Designing a nanobody against a tail terminator

The target is a tail terminator from Actinomycetes, possibly a single domain of it: MNLAAVMDEVGSKLEKVPGLRVRAYNADSVAPPAAIVLLPEEITYDETYARGSDSMTLIVDVLVGKASDRASRTTLAEYADGSGVKSIKRTVDNSDSNRYRSCDTVTVRKCEFPVASMGGIEYLMASFHVDITGPGA

The starting binder is a nanobody (VHH): QVQLVESGGGLVQPGGSLRLSCVDSRSSDLIRSQNWYRQAPGKERELVAALRSNGNTNYADSVKGRFTISRDNAKNTVYLQMRDLKPEDTAVYYCNLIYLSPFLENPWGQGTQVTVSS

In silico complex, binder last:
């Protein structure tokens, strides 16, 4: 499974979400709402098979907006919803209508709602755990 | 919003044991590692033990075989089991979290004193 290709393809799906910027930069240079696809903690290889399956979990962090802005809570809810044009799960999950070239399965399993603090200002975040499987090398 | 509370420090004789606890006020799967540091008077803060989210551990050479880091997920608590304590282990012990996200600040606890003397 090609890690860079999978991360790029997830990023390209996220770019279709209206108003969402997809970035690889630190938070100081990013205007919300913005998403970043993080490197996985680990990749699990199927070491015993020539055509085994690899697996990993990617984290997609979405910095939504300042906690003090009234619209931030509404936007957070739209990103976290399981459906809708702004739904991260709907946008990222593979399906017959949303295929991936770089891997076999993509499933958003979990969303957490941390609060970021940057320069003393609180921001709402949604953090998505994306389970991925793909062909072994 | 995340607060870390250390406990379990105290005065102990050489060769003794202590177990430090670090309670995390919130559980999160965004944690990359949970760590114990220590700082002796007049010295720089040093890493003592690290527990990665994947279960891997890392220890300073000076404590290998004597200290064990572990986690109880049900209690949101990280432990440092210290055995065969020596005077050079005397320090303030701090716990810390490192997050995966660049958007999240890595919190530190206030520290707990460990004193090893006869």
């Amino acid at each position: 499974m090609n890690l860079a290709a999978v991360m790029d393809e997830v990023g390209s799906k996220l770019e279709k979400v209206p108003g969402l910027r997809v970035r690889a930069y630190n938070a100081d240079s990013v205007a919300p709402p913005a998403a970043i696809v993080l490197l996985p903690e680990e990749i699990t290889y199927d070491e015993t098979y020539a055509r085994g399956s690899d697996s990993m979990t990617l984290i997609v962090d979405v910095l939504v907006g300042k906690a003090s802005d009234r619209a931030s809570r509404t936007t957070l809810a739209e990103y976290a919803d399981g459906s809708g044009v702004k739904s991260i799960k709907r946008t990222v999950d593979n399906s017959d209508s949303n295929r991936y070239r770089s891997c076999d399965t993509v499933t958003v399993r979990k969303c957490e709602f941390p609060v970021a603090s940057m320069g003393g200002i609180e921001y709402l975040m949604a953090s998505f755990h994306v389970d991925i499987t793909g062909p072994g090398a | 919003q995340v607060q870390l509370v250390e406990s379990g420090g105290g005065l102990v004789q050489p060769g003794g044991s202590l177990r430090l606890s670090c309670v995390d006020s919130r559980s999160s799967d965004l944690i990359r590692s949970q760590n114990w540091y220590r700082q002796a008077p007049g010295k720089e803060r040093e890493l003592v033990a690290a527990l990665r989210s994947n279960g891997n551990t890392n220890y300073a050479d000076s404590v290998k075989g004597r200290f064990t880091i572990s986690r109880d997920n049900a209690k949101n608590t990280v432990y440092l089991q210290m055995r065969d304590l020596k005077p050079e282990d005397t320090a303030v012990y701090y716990c810390n979290l490192i997050y995966l996200s660049p958007f999240l600040e890595n919190p530190w606890g206030q520290g707990t004193q460990v004193t090893v003397s006869s």

The site is formed mainly by target strands. It combines nonpolar residues (I36, L63, P114, A116, M125) with charged ones (E41, D61, K110, E112), and the starting nanobody meets it with its CDR1 and CDR3 loops. Numbering is sequential along each chain and follows no antibody scheme.

All structures and binding effects described here are computed, not measured. Each variant is made from, and compared with, the best design so far, called the incumbent.

1. The first variant combines L100D, S101Y and F103Y in CDR3. Binder L100 rests against target E41, S101 hydrogen-bonds to target D61, and F103 covers target I36, D61, L63 and M125. Predicted binding is much weaker, and no reliable pose emerges. An aspartate beside E41 may be repelled, and tyrosine may not fit the serine's space, but the effects cannot be separated.

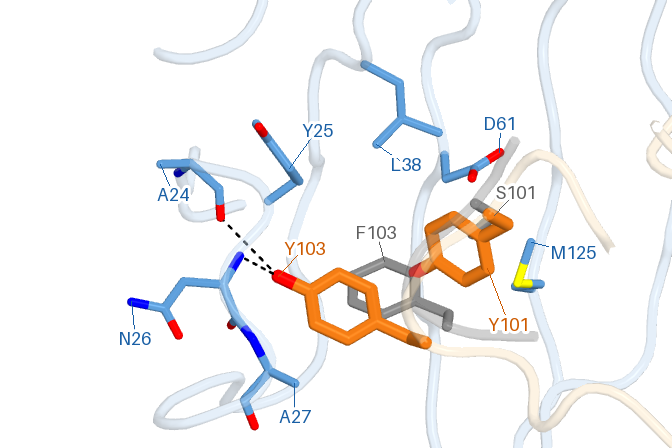
Binder F103Y and S101Y near target Y25, L38, D61 and M125, with old side chains gray, new ones orange and target residues blue. Only one of the repeated predictions is pictured each time, with dashes for its possible hydrogen bonds; the discussion ignores those that don't recur across predictions.

2. Next come L100V, F103H and L104G. The first two change the same contacts with target E41 and the I36 patch, while binder L104 lies against target P114, A116 and M125. The set is expected to reduce affinity sharply, and the binder's placement becomes uncertain. Each replacement removes nonpolar surface, which probably undermines the loop's packing.

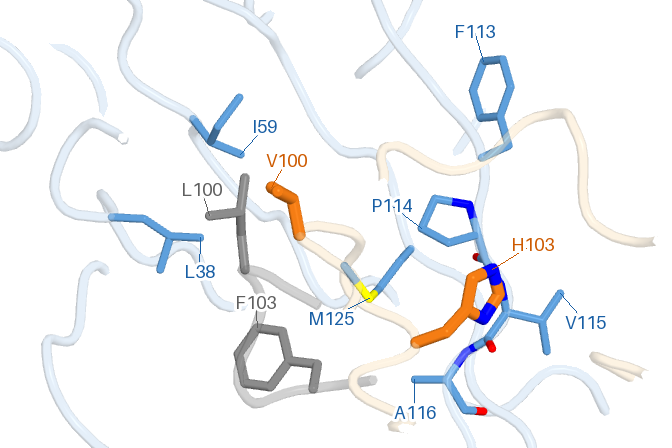
Binder F103H and L100V, overlaid on the incumbent's pose, near target L38, I59, P114 and M125.

3. L100F and F103R replace the leucine beside target E41 and the ring over target I36 and M125. The pair is predicted to be severely damaging. There is no dependable pose to inspect, but burying a charged arginine in a largely nonpolar patch is a plausible cost.

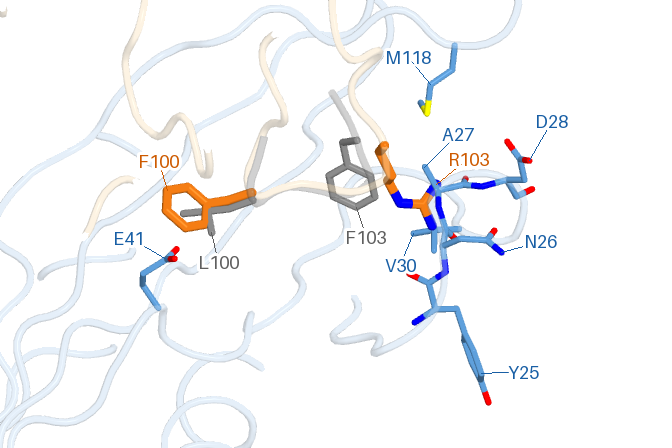
Binder F103R and L100F, overlaid on the incumbent's pose, near target Y25, V30, E41 and M118.

4. L100M and E105Y alter residues touching target E41 and S117, respectively. Predicted affinity increases, and this variant becomes the incumbent. Binder M100 stays against E41, whereas Y105 has no lasting contact. Elsewhere, binder L30 reaches target I59, R52 forms a salt bridge with target E41, and P102 meets target L38, although F103 leaves target L63. Flexible methionine may help the loops settle, but either replacement could be responsible.

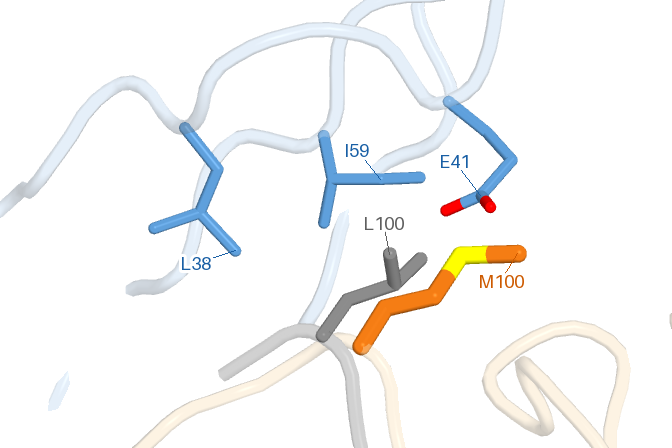
Binder L100M beside target L38, E41 and I59.

5. L30V is paired with F103P. Binder L30 contacts target I59, E112, P114 and S127, and F103 now covers target V30, I36, D61, M118 and M125. Predicted affinity decreases steeply, leaving no trustworthy pose. Both side chains shrink, probably leaving gaps, and proline may also distort CDR3.

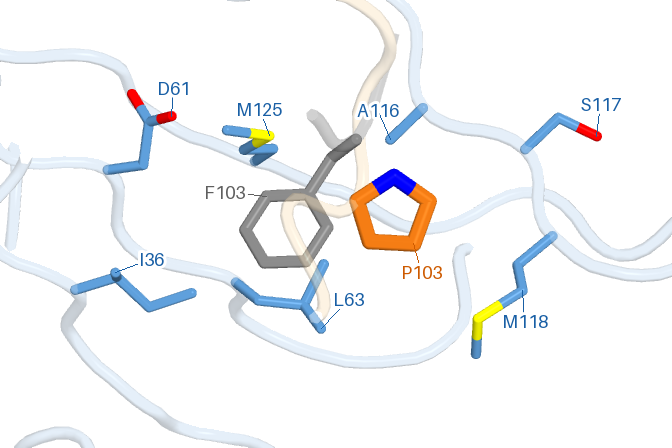
Binder F103P near target I36, D61, L63, M118 and M125.

6. This variant carries S28F, D29E and Y105E. Binder S28 hydrogen-bonds to target E112, D29 has a salt bridge to target K110 and a backbone hydrogen bond to E112, and Y105 has no regular partner. Predicted binding is far weaker, with the complex poorly defined. Phenylalanine cannot supply serine's hydroxyl bond, which is one possible cause.

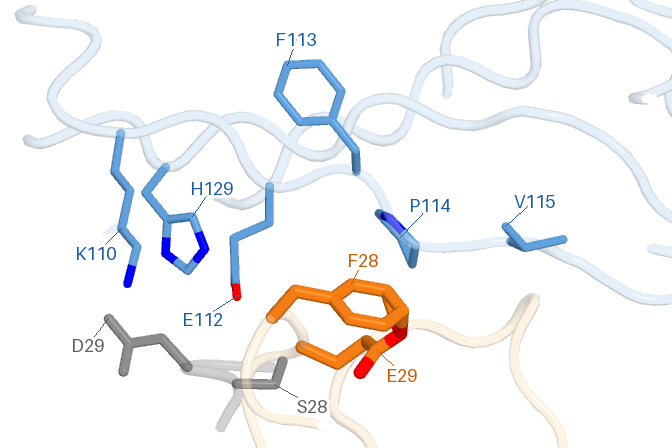
Binder D29E and S28F, overlaid on the incumbent's pose, near target K110, E112 and F113.

7. D29L and L30V change the partner of target K110 and the leucine against target I59 and P114. Together they are expected to reduce affinity greatly, and the binder cannot be placed reliably. Losing a charge pair while shortening its nonpolar neighbor likely loosens CDR1.

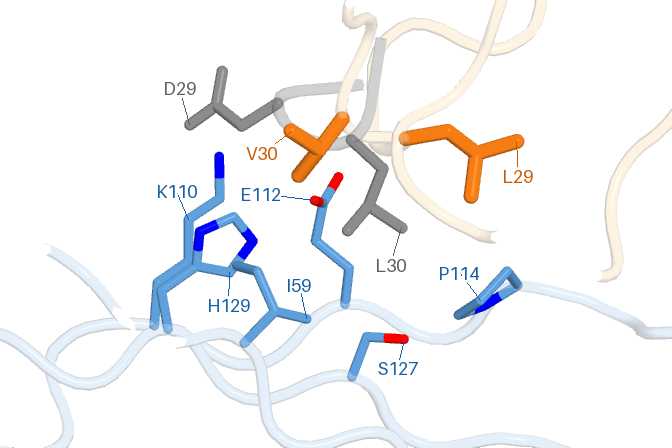
Binder L30V and D29L, overlaid on the incumbent's pose, near target I59, K110, E112 and P114.

8. S28F and D29E return with F103Y, affecting contacts with target E112, K110 and the I36 patch. The combination is predicted to be highly damaging and gives no settled pose. Because variant 6 shares both CDR1 replacements, suspicion falls on that pair, though on neither member individually.

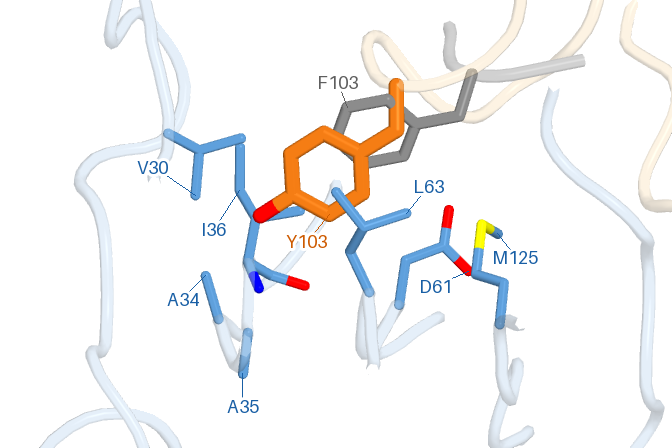
Binder F103Y among target V30, I36, D61, L63 and M125.

9. D29S, L30F and R32Y all lie in CDR1. Binder D29 and R32 form salt bridges with target K110 and E41, respectively, and L30 sits against target I59 and P114. Predicted affinity decreases markedly, and the new contacts are uncertain. The loss of both charges could explain this, as could crowding by phenylalanine.

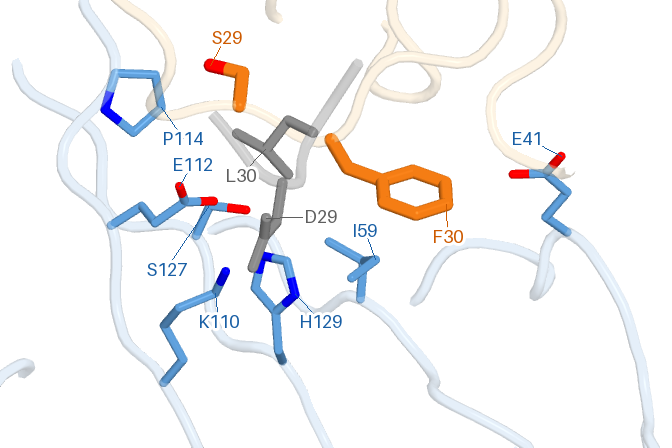
Binder L30F and D29S near target I59, K110, E112 and P114.

10. R52E reverses the charge of the CDR2 residue paired with target E41, and P102R replaces a CDR3 proline touching target Y25 and L38. Predicted binding is much weaker, without a credible pose. Repulsion between glutamates is a likely contributor, and removing proline may relax a useful loop shape.

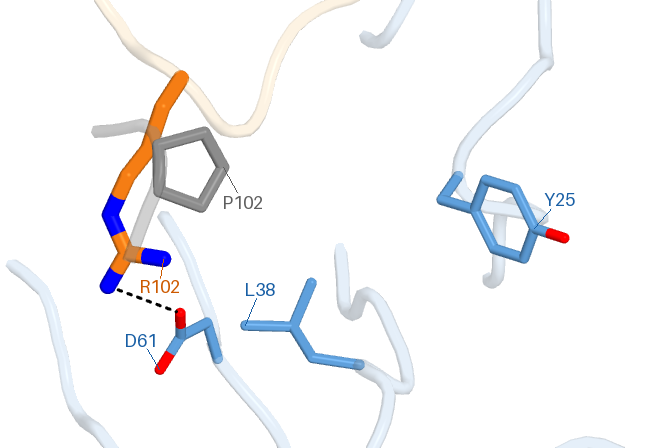
Binder P102R near target Y25, L38 and D61.

11. S28I and L104Y replace the serine bonded to target E112 and the leucine resting on target P114. They are predicted to be strongly damaging, and the binding geometry is unresolved. Isoleucine lacks the hydroxyl, and tyrosine may be too bulky for the leucine's place.

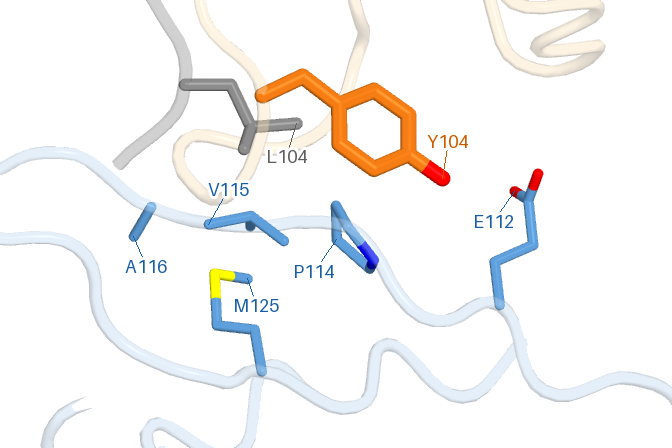
Binder L104Y, overlaid on the incumbent's pose, near target P114, A116 and M125.

12. D29E, M100K and F103Y change residues facing target K110, E41 and the I36 patch, respectively. The set is expected to enhance affinity, and all three pass into the incumbent. Binder E29 forms salt bridges with both target R109 and K110 and keeps its backbone bond to E112. Binder K100 lies along target E41 and I59, without a salt bridge. Binder Y103 retains the nonpolar contacts, loses target D61, and gains a backbone-to-backbone hydrogen bond with target S117. Glutamate's longer reach and lysine's charge near an acidic surface may both help, though neither is isolated. D29E and F103Y also appeared in variants 1, 6 or 8, so their companions probably drove those losses.

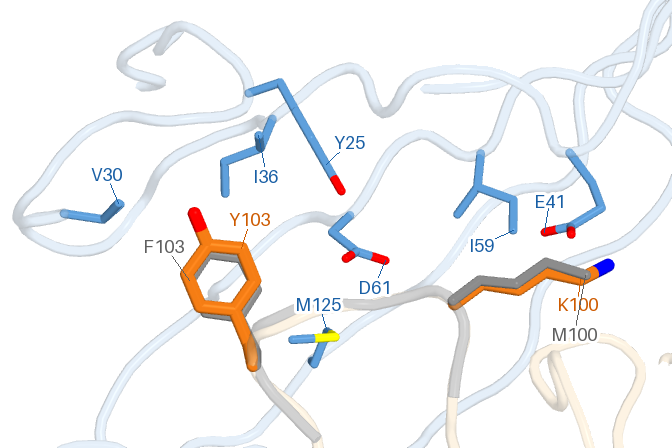
Binder F103Y and M100K near target V30, I36, E41, I59 and M125.

13. L104I reshapes a side chain now touching target P114 and M125, while Y105E restores the original glutamate in place of an unengaged tyrosine. The pair is predicted to be advantageous and is carried forward. Binder I104 keeps both contacts, and E105 touches and hydrogen-bonds to target S117. Binder Q1 also meets target V115, and Y103 regains target D61. The added hydrogen bond is a plausible reason, although isoleucine's shape may contribute.

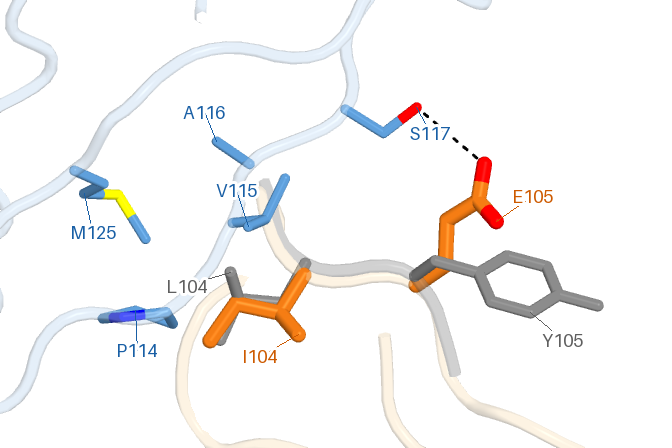
Binder L104I and Y105E beside target P114, V115, S117 and M125.

14. S28F and R32K replace the serine bonded to target E112 and an arginine salt-bridged to target E41. Predicted affinity decreases. Binder F28 and K32 still touch those partners, but both polar interactions disappear, as does the contact of binder Q1 with target V115. Simple packing seems a poor substitute at these acidic residues.

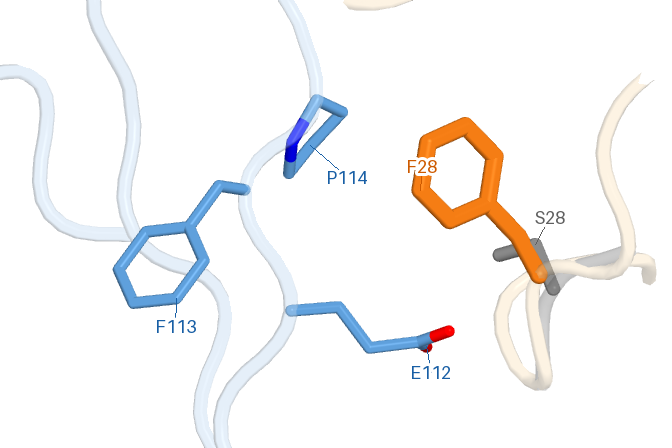
Binder S28F beside target E112, F113 and P114.

15. R32K, again at the salt bridge to target E41, is combined with N56R at a CDR2 position with no persistent contact. The pair is predicted to be tolerated, with essentially no change, and the incumbent stays. Binder K32 touches E41 without the bridge, and R56 finds no partner. This suggests that S28F caused most of the loss in variant 14, unless N56R is compensating here.

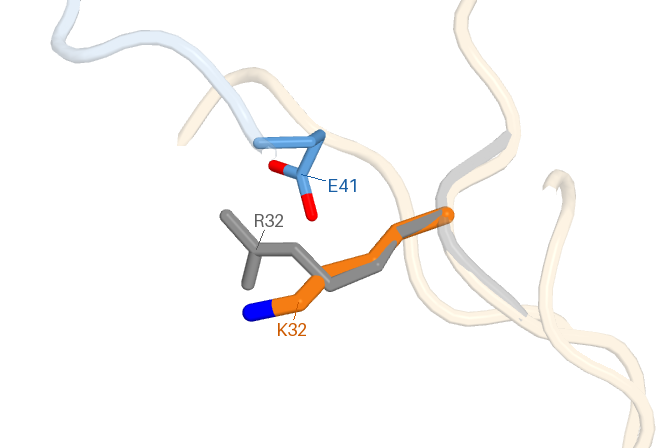
Binder R32K beside target E41.

The best design is variant 13, whose predicted binding is far stronger than that of the start. It carries D29E, L100K, F103Y and L104I: QVQLVESGGGLVQPGGSLRLSCVDSRSSELIRSQNWYRQAPGKERELVAALRSNGNTNYADSVKGRFTISRDNAKNTVYLQMRDLKPEDTAVYYCNLIYKSPYIENPWGQGTQVTVSS

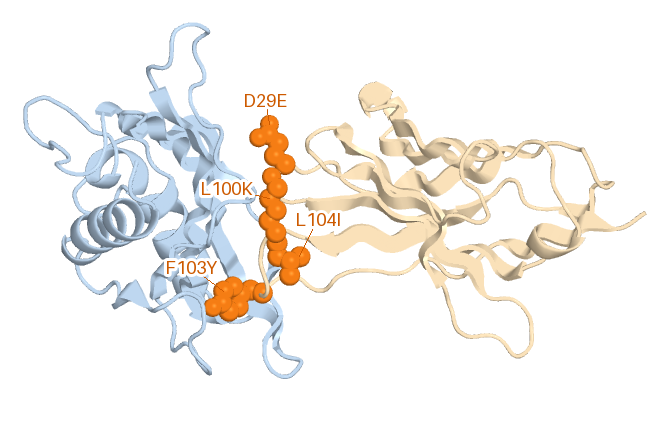
The final complex, with the target pale blue, the binder pale orange and side chains that differ from the start as orange spheres.

The predictions favor two nonpolar anchors on the binder. One is leucine at 30, against target I59 and P114. The other is phenylalanine or tyrosine at 103 over target V30, I36, M118 and M125, supported by proline at 102 and leucine or isoleucine at 104.

Around these anchors, they favor matched polar groups: serine at binder 28 for target E112, glutamate at 29 for target R109 and K110, serine at 101 for target D61, and glutamate at 105 for target S117. Target E41 suits basic residues at binder 32 and 52 and a long, flexible side chain such as lysine at 100.

The predictions argue against shrinking or charging the anchors, placing acids near target E41, removing the acid at binder 29, and putting bulky nonpolar residues at binder 28. Since every variant changes several positions, each of these preferences remains an inference.